Mutating a nanobody against a DUF1659 domain-containing protein

The target was a DUF1659 domain-containing protein from Burkholderiales.

Target sequence: MKTHQIEIQKFKAASNTNNGLVMFKVDALVSPKQALDGIEPSSIISLTEANARVLMALLKTQIAEFDAKKPKSRHGRHG

Starting nanobody, numbered sequentially rather than by an antibody scheme: QVQLQESGGGLVQAGGSLRLSCAASGRTSGITWMGWFRQAPGKEREFVAAVDLVDGTIYNADSVKGRFTISRDNAKNTVSLQMNSLKPEDTAVYYCAAVARTPSGRGPSVYWGQGTQVTVSS

A model of the two together, with the target as the first chain:
Amino acid sequence: MKTHQIEIQKFKAASNTNNGLVMFKVDALVSPKQALDGIEPSSIISLTEANARVLMALLKTQIAEFDAKKPKSRHGRHG
Amino acid sequence: QVQLQESGGGLVQAGGSLRLSCAASGRTSGITWMGWFRQAPGKEREFVAAVDLVDGTIYNADSVKGRFTISRDNAKNTVSLQMNSLKPEDTAVYYCAAVARTPSGRGPSVYWGQGTQVTVSS
Repeated sequence: MKTHQIEIQKFKAASNTNNGLVMFKVDALVSPKQALDGIEPSSIISLTEANARVLMALLKTQIAEFDAKKPKSRHGRHG
Repeated sequence: QVQLQESGGGLVQAGGSLRLSCAASGRTSGITWMGWFRQAPGKEREFVAAVDLVDGTIYNADSVKGRFTISRDNAKNTVSLQMNSLKPEDTAVYYCAAVARTPSGRGPSVYWGQGTQVTVSS
């Protein structure tokens, strides 16, 4: 069975959920579009460098939102 | 919402310089990152340069290092791209992008300008 590829084309939106998930709405090309023999294959997520740069910025901002909701440590109160 | 407007594109001879600007308007207080991308006809969009507006880190693509400089104007929510020693392969539509926090509970979004054409003639 061939590896299922998800090629991310464009990031449209991001969200952080109440249960701690980081989520992205994307346009993507998926191949093959359907599983063979009813068994879901392993997947590769691929990005261009341009899209990886956008993802880095989105993740950094999303993680900062999570960190802002955590109880602050003693040393972090100055940072 | 954030709106981005690029300016400064045009036609220039090889070896010349251009300065692109990207002005952000709307809900600009939540912007955490701004950058430049470019796309030539028939090619994939390419990262050019960016600045993290929280910590000041600057990123440059290897293809433009030493020739292009990104800078920001904190008072105006504007980033600029100084492009020196331009080559015909720099010909592309240049897009500004921004990542911004949204109202509480929604996470960040990415915003794009409409693009500005840069054409470098030999």

Every structure and effect described here was predicted by computation and judged at the binding interface; none was measured.

In the first round, the binder was modified through Trp33→Val, in CDR1, and its predicted affinity for the target held steady. The tryptophan had rested against Ala57, on a helical stretch of the target, and the much smaller valine did the same, so the large ring appeared unnecessary for that contact. Meanwhile, the binder's CDR3 shifted. Its Pro108 stopped packing against the target's Ala14, Leu58 and Thr61, while its Ser109 settled along a target strand, at Lys12, Ala13 and Ala14. With no net gain, the starting design remained the current lead.

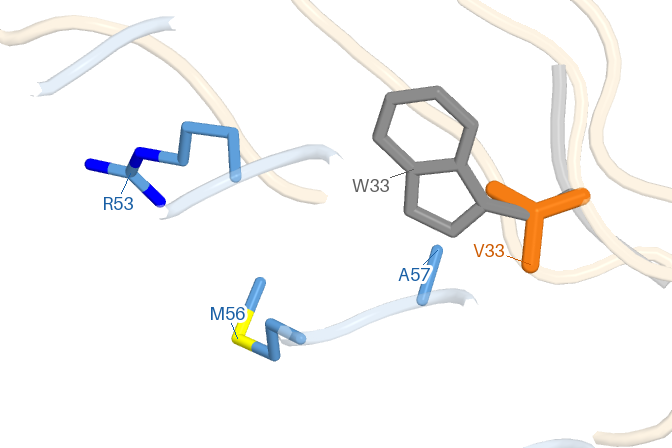
The binder's Trp33→Val mutation, with the old side chain in gray, the new one in orange and the target's Arg53, Met56 and Ala57 in blue. Throughout, dashed lines are the polar contacts of just the one model drawn; the text goes by what most predictions agree on, which may be fewer bonds.

Next, a quick look at Asp52→Gly, in CDR2: it seemed to help predicted binding. The aspartate had formed a salt bridge with the target's Lys60, and the glycine made no lasting contact at all. Why might losing a salt bridge help? The binder's Asp55 also paired with Lys60, so perhaps a second negative charge nearby cost more to strip of water than it returned. CDR3 shifted here too. Pro108 gave up the same packing, while Ser109 lay against the target's Ala13 and hydrogen-bonded to the backbone of Lys12 and Ala14. But that shift had brought no net gain in the first round, so the contacts alone did not explain the improvement. The Gly52 design became the current lead.

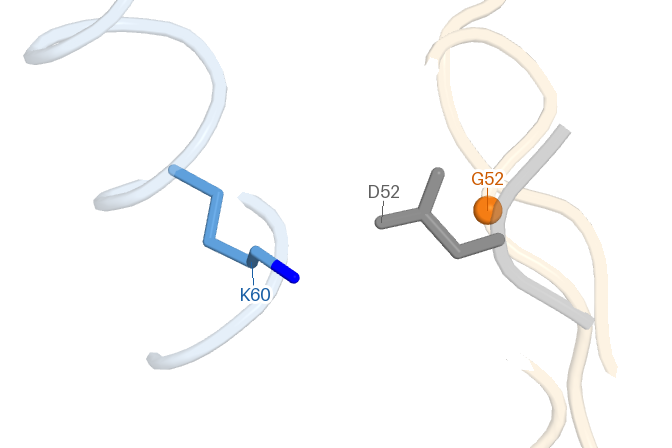
The binder's Asp52→Gly mutation, shown with the target's Lys60.

In round three, swapping in Ser109→Leu, in CDR3, left the nanobody a much weaker binder in the prediction. The serine had sat right against the target's strand, with a backbone-to-backbone hydrogen bond to Lys12, packing on Ala13 and another hydrogen bond to the backbone of Ala14. With leucine, no reliable bound arrangement emerged, so there were no new contacts to compare. Where two backbones come that close, space can be scarce, and leucine may simply have been too large. The current lead kept its serine.

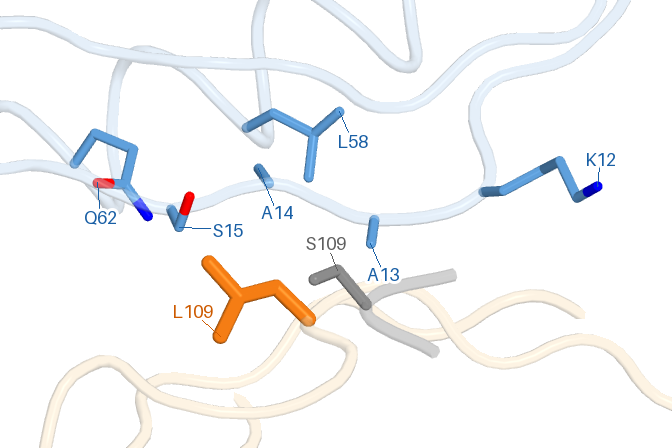
The binder's Ser109→Leu mutation among the target's Lys12, Ala13, Ala14, Ser15, Leu58 and Gln62.

Round four moved to CDR1, and what Thr32→Asn did, basically, was reduce predicted binding. The threonine had made a hydrogen bond to Thr61 on the target's helical face. The asparagine made one too, and the binder's Arg101 even picked up packing against that same target residue. So the contacts offered no clear reason for the drop. Possibly the compact, branched threonine fitted the site better than a longer amide did. The mutation was left behind.

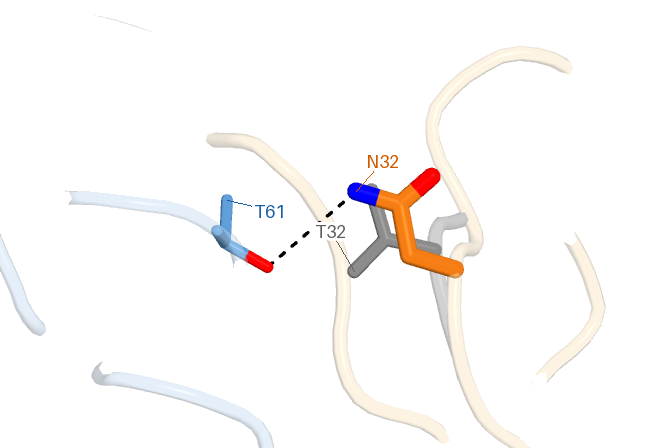
The binder's Thr32→Asn mutation beside the target's Thr61.

In round five, the change to the binder was Ser109→Gly, and its computed affinity stayed about level. The serine's hydrogen bonds to the target's strand disappeared, and the glycine only grazed the target's Ala14 and Leu58. The binder's Val110 also lost its packing against Leu58. In exchange, the binder's Thr32 and Arg101 packed against the target's Thr61, and its Thr102 hydrogen-bonded to the target's Gln62. Those gains may have offset the losses. The position evidently could do without a side chain, but the current lead stayed as it was.

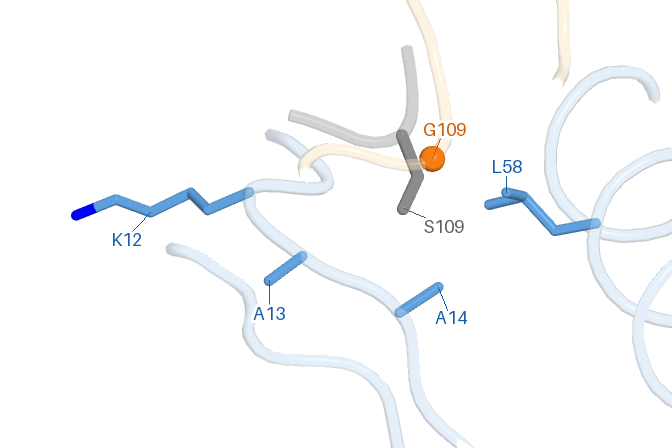
The binder's Ser109→Gly mutation, with the target's Lys12, Ala13, Ala14 and Leu58.

Round six tried Thr32→Leu, which seemed to hurt predicted binding badly. Where threonine had hydrogen-bonded to the target's Thr61, leucine had no polar group to offer, and the model could not place the binder with any confidence. Yet asparagine had kept that bond and still fallen short, so hydrogen bonding was unlikely to be the whole story. Both replacements reached farther than threonine, which suggested a site suited to something both short and polar. Thr32 stayed.

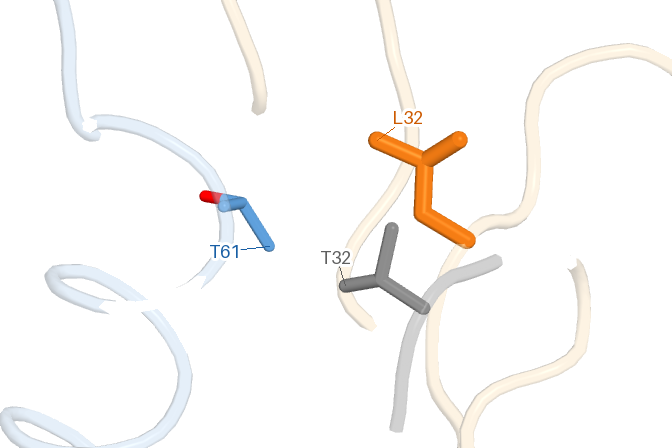
The binder's Thr32→Leu mutation next to the target's Thr61.

Putting in Arg101→Lys in round seven, in CDR3, made for a far weaker predicted binder. The arginine had only brushed the target's Thr61 and Glu65, whereas the lysine kept the positive charge and packed against both. But farther along the loop, the binder's Ser109 lost its hold on the target's Lys12, Ala13 and Ala14. The binder's Pro108 instead bonded to the backbone of Ala14 and packed against that residue and Leu58, much as in the starting design. Arginine may therefore have mattered more for the shape of the loop than for its own contacts. It was retained.

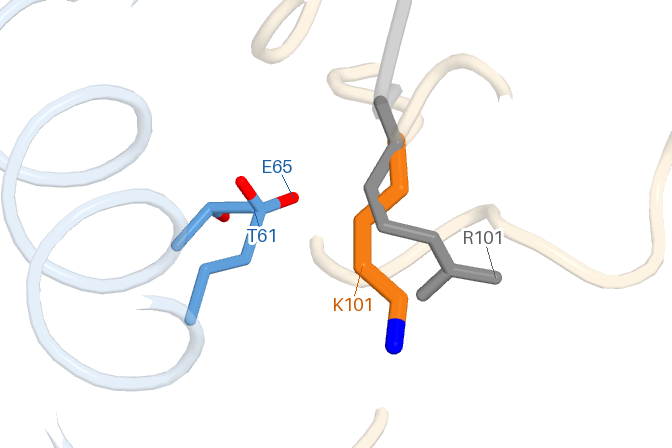
The binder's Arg101→Lys mutation, with the target's Thr61 and Glu65.

What Gly107→Tyr did in round eight was cut predicted binding sharply. This CDR3 glycine had made only glancing contact with the target's Ala13, and the tyrosine variant gave no trustworthy bound structure. Light contact need not mean that a position is free to grow. A large aromatic ring may have been incompatible with the way the loop folded beside the strand, though without a dependable structure that remained a guess. The current lead was unchanged.

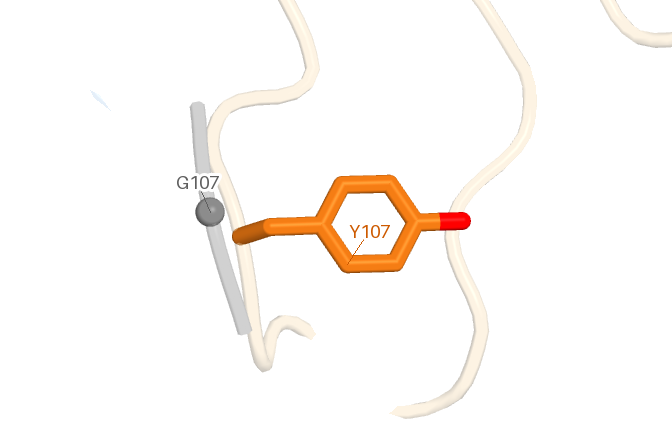
The binder's Gly107→Tyr mutation, with no target residue near enough to be drawn.

In round nine, the binder was altered by Ser109→Thr, and its predicted affinity fell steeply. Threonine is just serine with an added methyl group, and it did keep the hydrogen bond to the backbone of the target's Ala14. But the backbone pairing with the target's Lys12 and the packing on Ala13 were both gone. Glycine had lost those contacts without a net penalty, so their loss alone was a poor explanation. More likely, even one extra methyl crowded the site. Again, serine stayed.

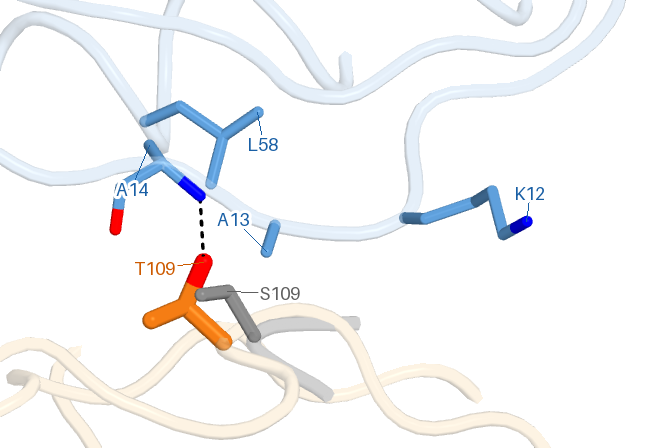
The binder's Ser109→Thr mutation near the target's Lys12, Ala13, Ala14 and Leu58.

Round ten brought Gly105→Ile, also in CDR3, and it appeared to help predicted binding. The glycine had had no consistent contact with the target. The isoleucine spread across the target's strands, packing against Ala13, Ala14 and Ser15, and against Met23, Phe24 and Lys25. The binder's Arg101 also gained packing on the target's Thr61. A branched hydrocarbon suits such a surface, since it can cover small side chains, a methionine and the nonpolar stem of a lysine, and that covering plausibly contributed. This design, carrying Gly52 and Ile105, became the current lead.

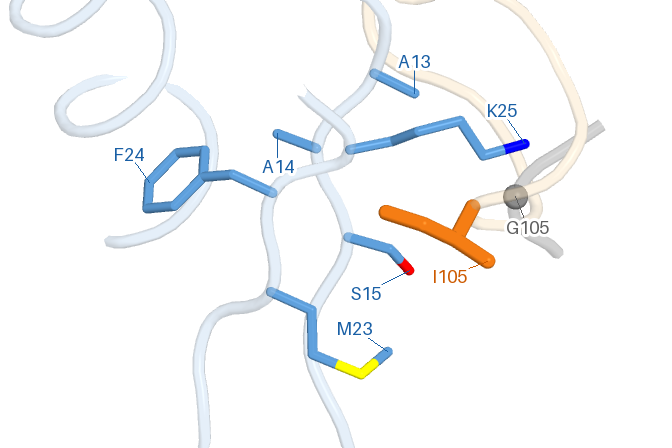
The binder's Gly105→Ile mutation, with the target's Ala13, Ala14, Ser15, Met23, Phe24 and Lys25.

In round eleven, swapping in Ile105→Ser left the nanobody about as good a binder, according to the model. All of the isoleucine's packing on the strands vanished, and the serine found no stable partner. Instead, the binder's Thr102 packed against the target's Ser15 and hydrogen-bonded to Gln62 and, through its backbone, to Glu65. So hydrophobic packing at position 105 was not indispensable. Perhaps the loop had two comparable ways to settle, or perhaps part of the earlier gain came simply from replacing a flexible glycine. The current lead kept Ile105.

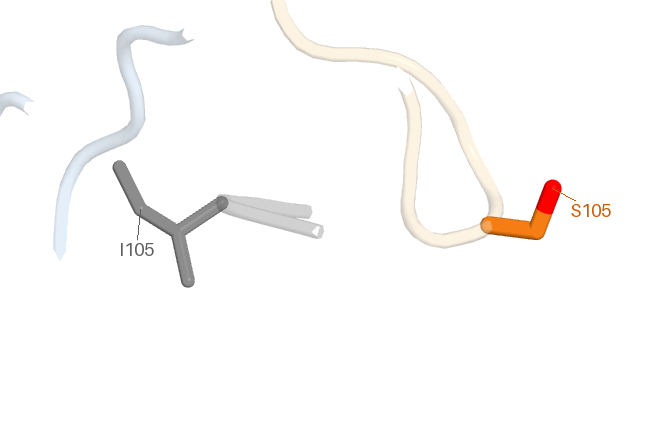
The binder's Ile105→Ser mutation, with the old binder laid onto the new pose and no target residue close enough to be drawn.

What Ser109→Pro did, in round twelve, was greatly reduce predicted binding. In place of the serine's close contact with the target's Lys12, Ala13 and Ala14, there was no credible docked structure. Proline lacks the backbone hydrogen that a residue donates when pairing with a strand, and its ring adds bulk right at the main chain while restricting its shape. Since glycine had managed without the pairing, bulk and stiffness seemed the likelier culprits. The mutation was not kept.

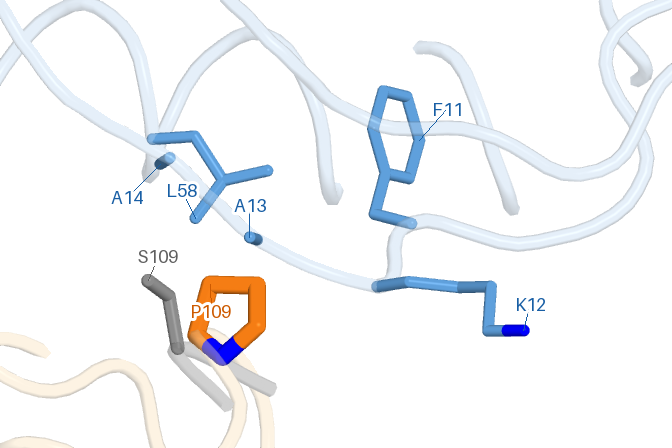
The binder's Ser109→Pro mutation, with the target's Phe11, Lys12, Ala13, Ala14 and Leu58.

Round thirteen modified the next residue in CDR3, through Val110→Asp, and the computed affinity dropped a long way. The valine had nestled against the target's Phe11, Val54 and Leu58, a hydrophobic patch where strand and helix met. With aspartate, the model found no convincing way to seat the binder. Burying a carboxylate among such side chains means taking away its water without supplying a partner for its charge, which probably accounted for the result. Val110 remained.

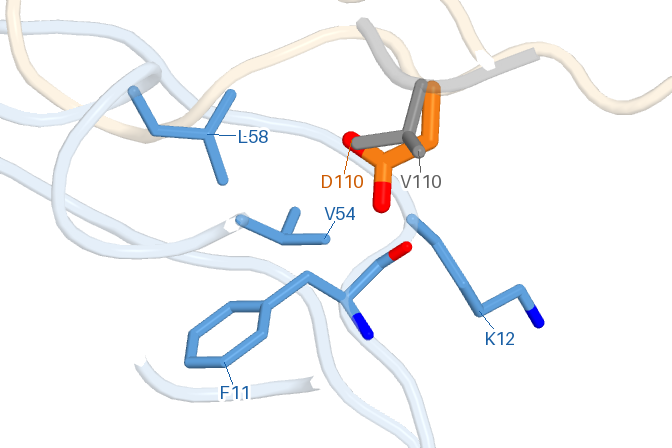
The binder's Val110→Asp variant laid onto the earlier design's pose, with the target's Phe11, Lys12, Val54 and Leu58.

Round fourteen revisited Ser109→Leu, now with Ile105 in place, and it seemed to hurt predicted binding severely. As before, the serine had lain along the target's Lys12, Ala13 and Ala14, and the leucine variant could not be placed reliably. The extra packing from Ile105 did not rescue it, consistent with a local shortage of room. The current lead stood.

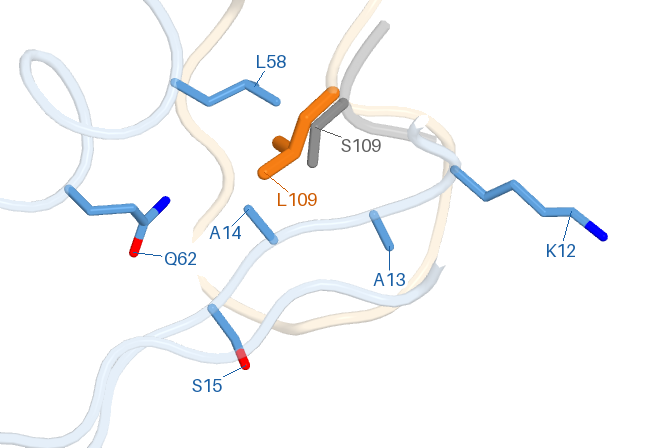
The binder's Ser109→Leu mutation, surrounded by the target's Lys12, Ala13, Ala14, Ser15, Leu58 and Gln62.

Introducing Gly107→Ser in round fifteen left the nanobody an about equally good predicted binder. The glycine had skimmed the target's Lys12 and Ala13, and the serine just skimmed Ala13. Set beside the tyrosine result, this suggested that the loop could accept a small side chain here, though not a bulky one, and did not strictly need glycine's flexibility. The current lead kept Gly107.

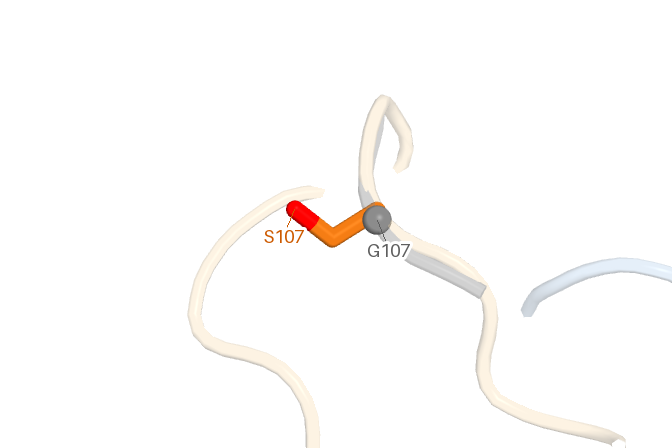
The binder's Gly107→Ser mutation, with no target residue within drawing distance.

In round sixteen, what Ser109→Phe did was lower predicted binding drastically. The serine's fit against the target's Lys12, Ala13 and Ala14 gave way to a complex too uncertain to interpret. Phenylalanine thus joined leucine, threonine and proline, all bulkier than serine, while only the smaller glycine had been tolerated. Limited space was the simplest reading of the whole series, and Ser109 was kept.

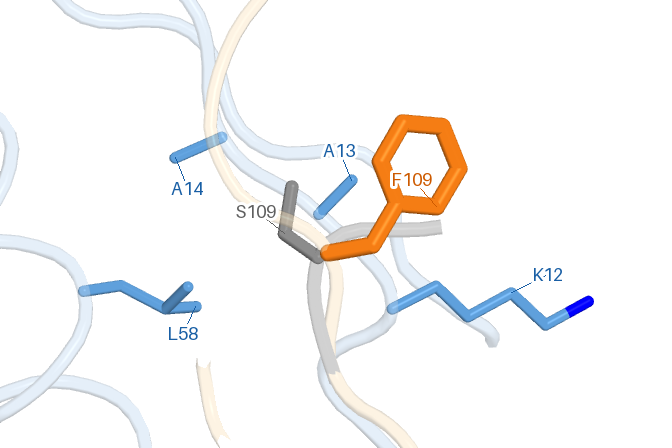
The binder's Ser109→Phe mutation alongside the target's Lys12, Ala13, Ala14 and Leu58.

In round seventeen, the binder was modified through Thr57→Ile, in CDR2, and its predicted affinity was essentially unchanged. The threonine had been only marginally in contact with the target's Lys60, and so was the isoleucine. Trading a hydroxyl for more hydrocarbon presumably mattered little at the rim of the interface. The mutation was not carried forward.

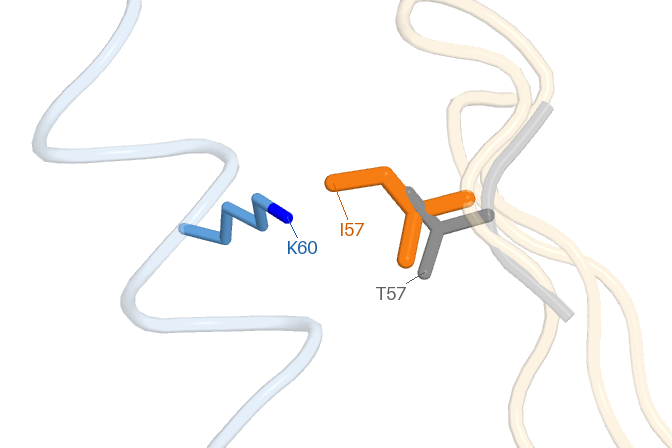
The binder's Thr57→Ile mutation near the target's Lys60.

The best design overall was therefore the one from round ten, carrying Asp52→Gly and Gly105→Ile. It was predicted to bind far better than the starting nanobody, although confidence in its modelled interface was only moderate.

Its sequence was: QVQLQESGGGLVQAGGSLRLSCAASGRTSGITWMGWFRQAPGKEREFVAAVGLVDGTIYNADSVKGRFTISRDNAKNTVSLQMNSLKPEDTAVYYCAAVARTPSIRGPSVYWGQGTQVTVSS

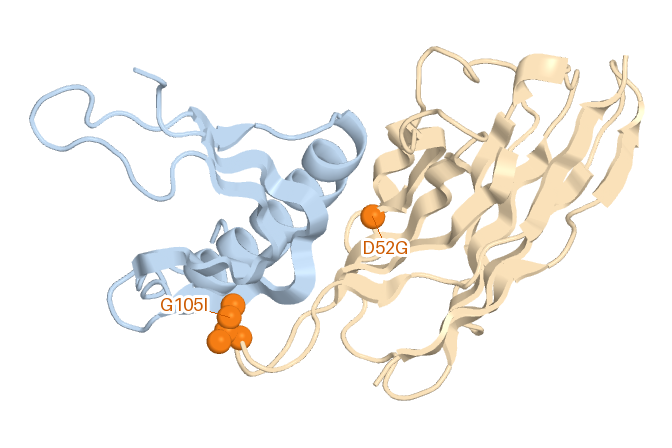
The whole final complex, with the target in pale blue, the binder in pale orange and the side chains that differ from the start as orange spheres.

So what did this target want from a binder? On its helical face, the predictions favored nonpolar packing: the binder's Val110 against the target's Phe11, Val54 and Leu58, with Val99 on Ala57 and Leu58, and either tryptophan or valine at position 33 on Ala57. The framework's Phe37 and Phe47 together covered the target's Ala50, Arg53 and Val54, and the binder's Tyr59 lay on the target's Met56, though these three, like Val99, were never varied. Around the target's Thr61, the predictions preferred a short, polar threonine at binder position 32 and arginine over lysine at 101. The target's Lys60 was met by a salt bridge from the binder's Asp55 and a hydrogen bond from Tyr59, with glycine favored over a second acid at 52.

Along the target's strands, the predictions favored serine or glycine at binder positions 107 and 109, with Ser109 lying against Lys12 to Ala14. At 105, isoleucine improved on glycine and covered the strand surface, though serine did about as well as isoleucine. What the predictions argued against was anything bulkier than serine at 109, a large ring at 107, a longer side chain at 32 and a negative charge in the hydrophobic patch at 110.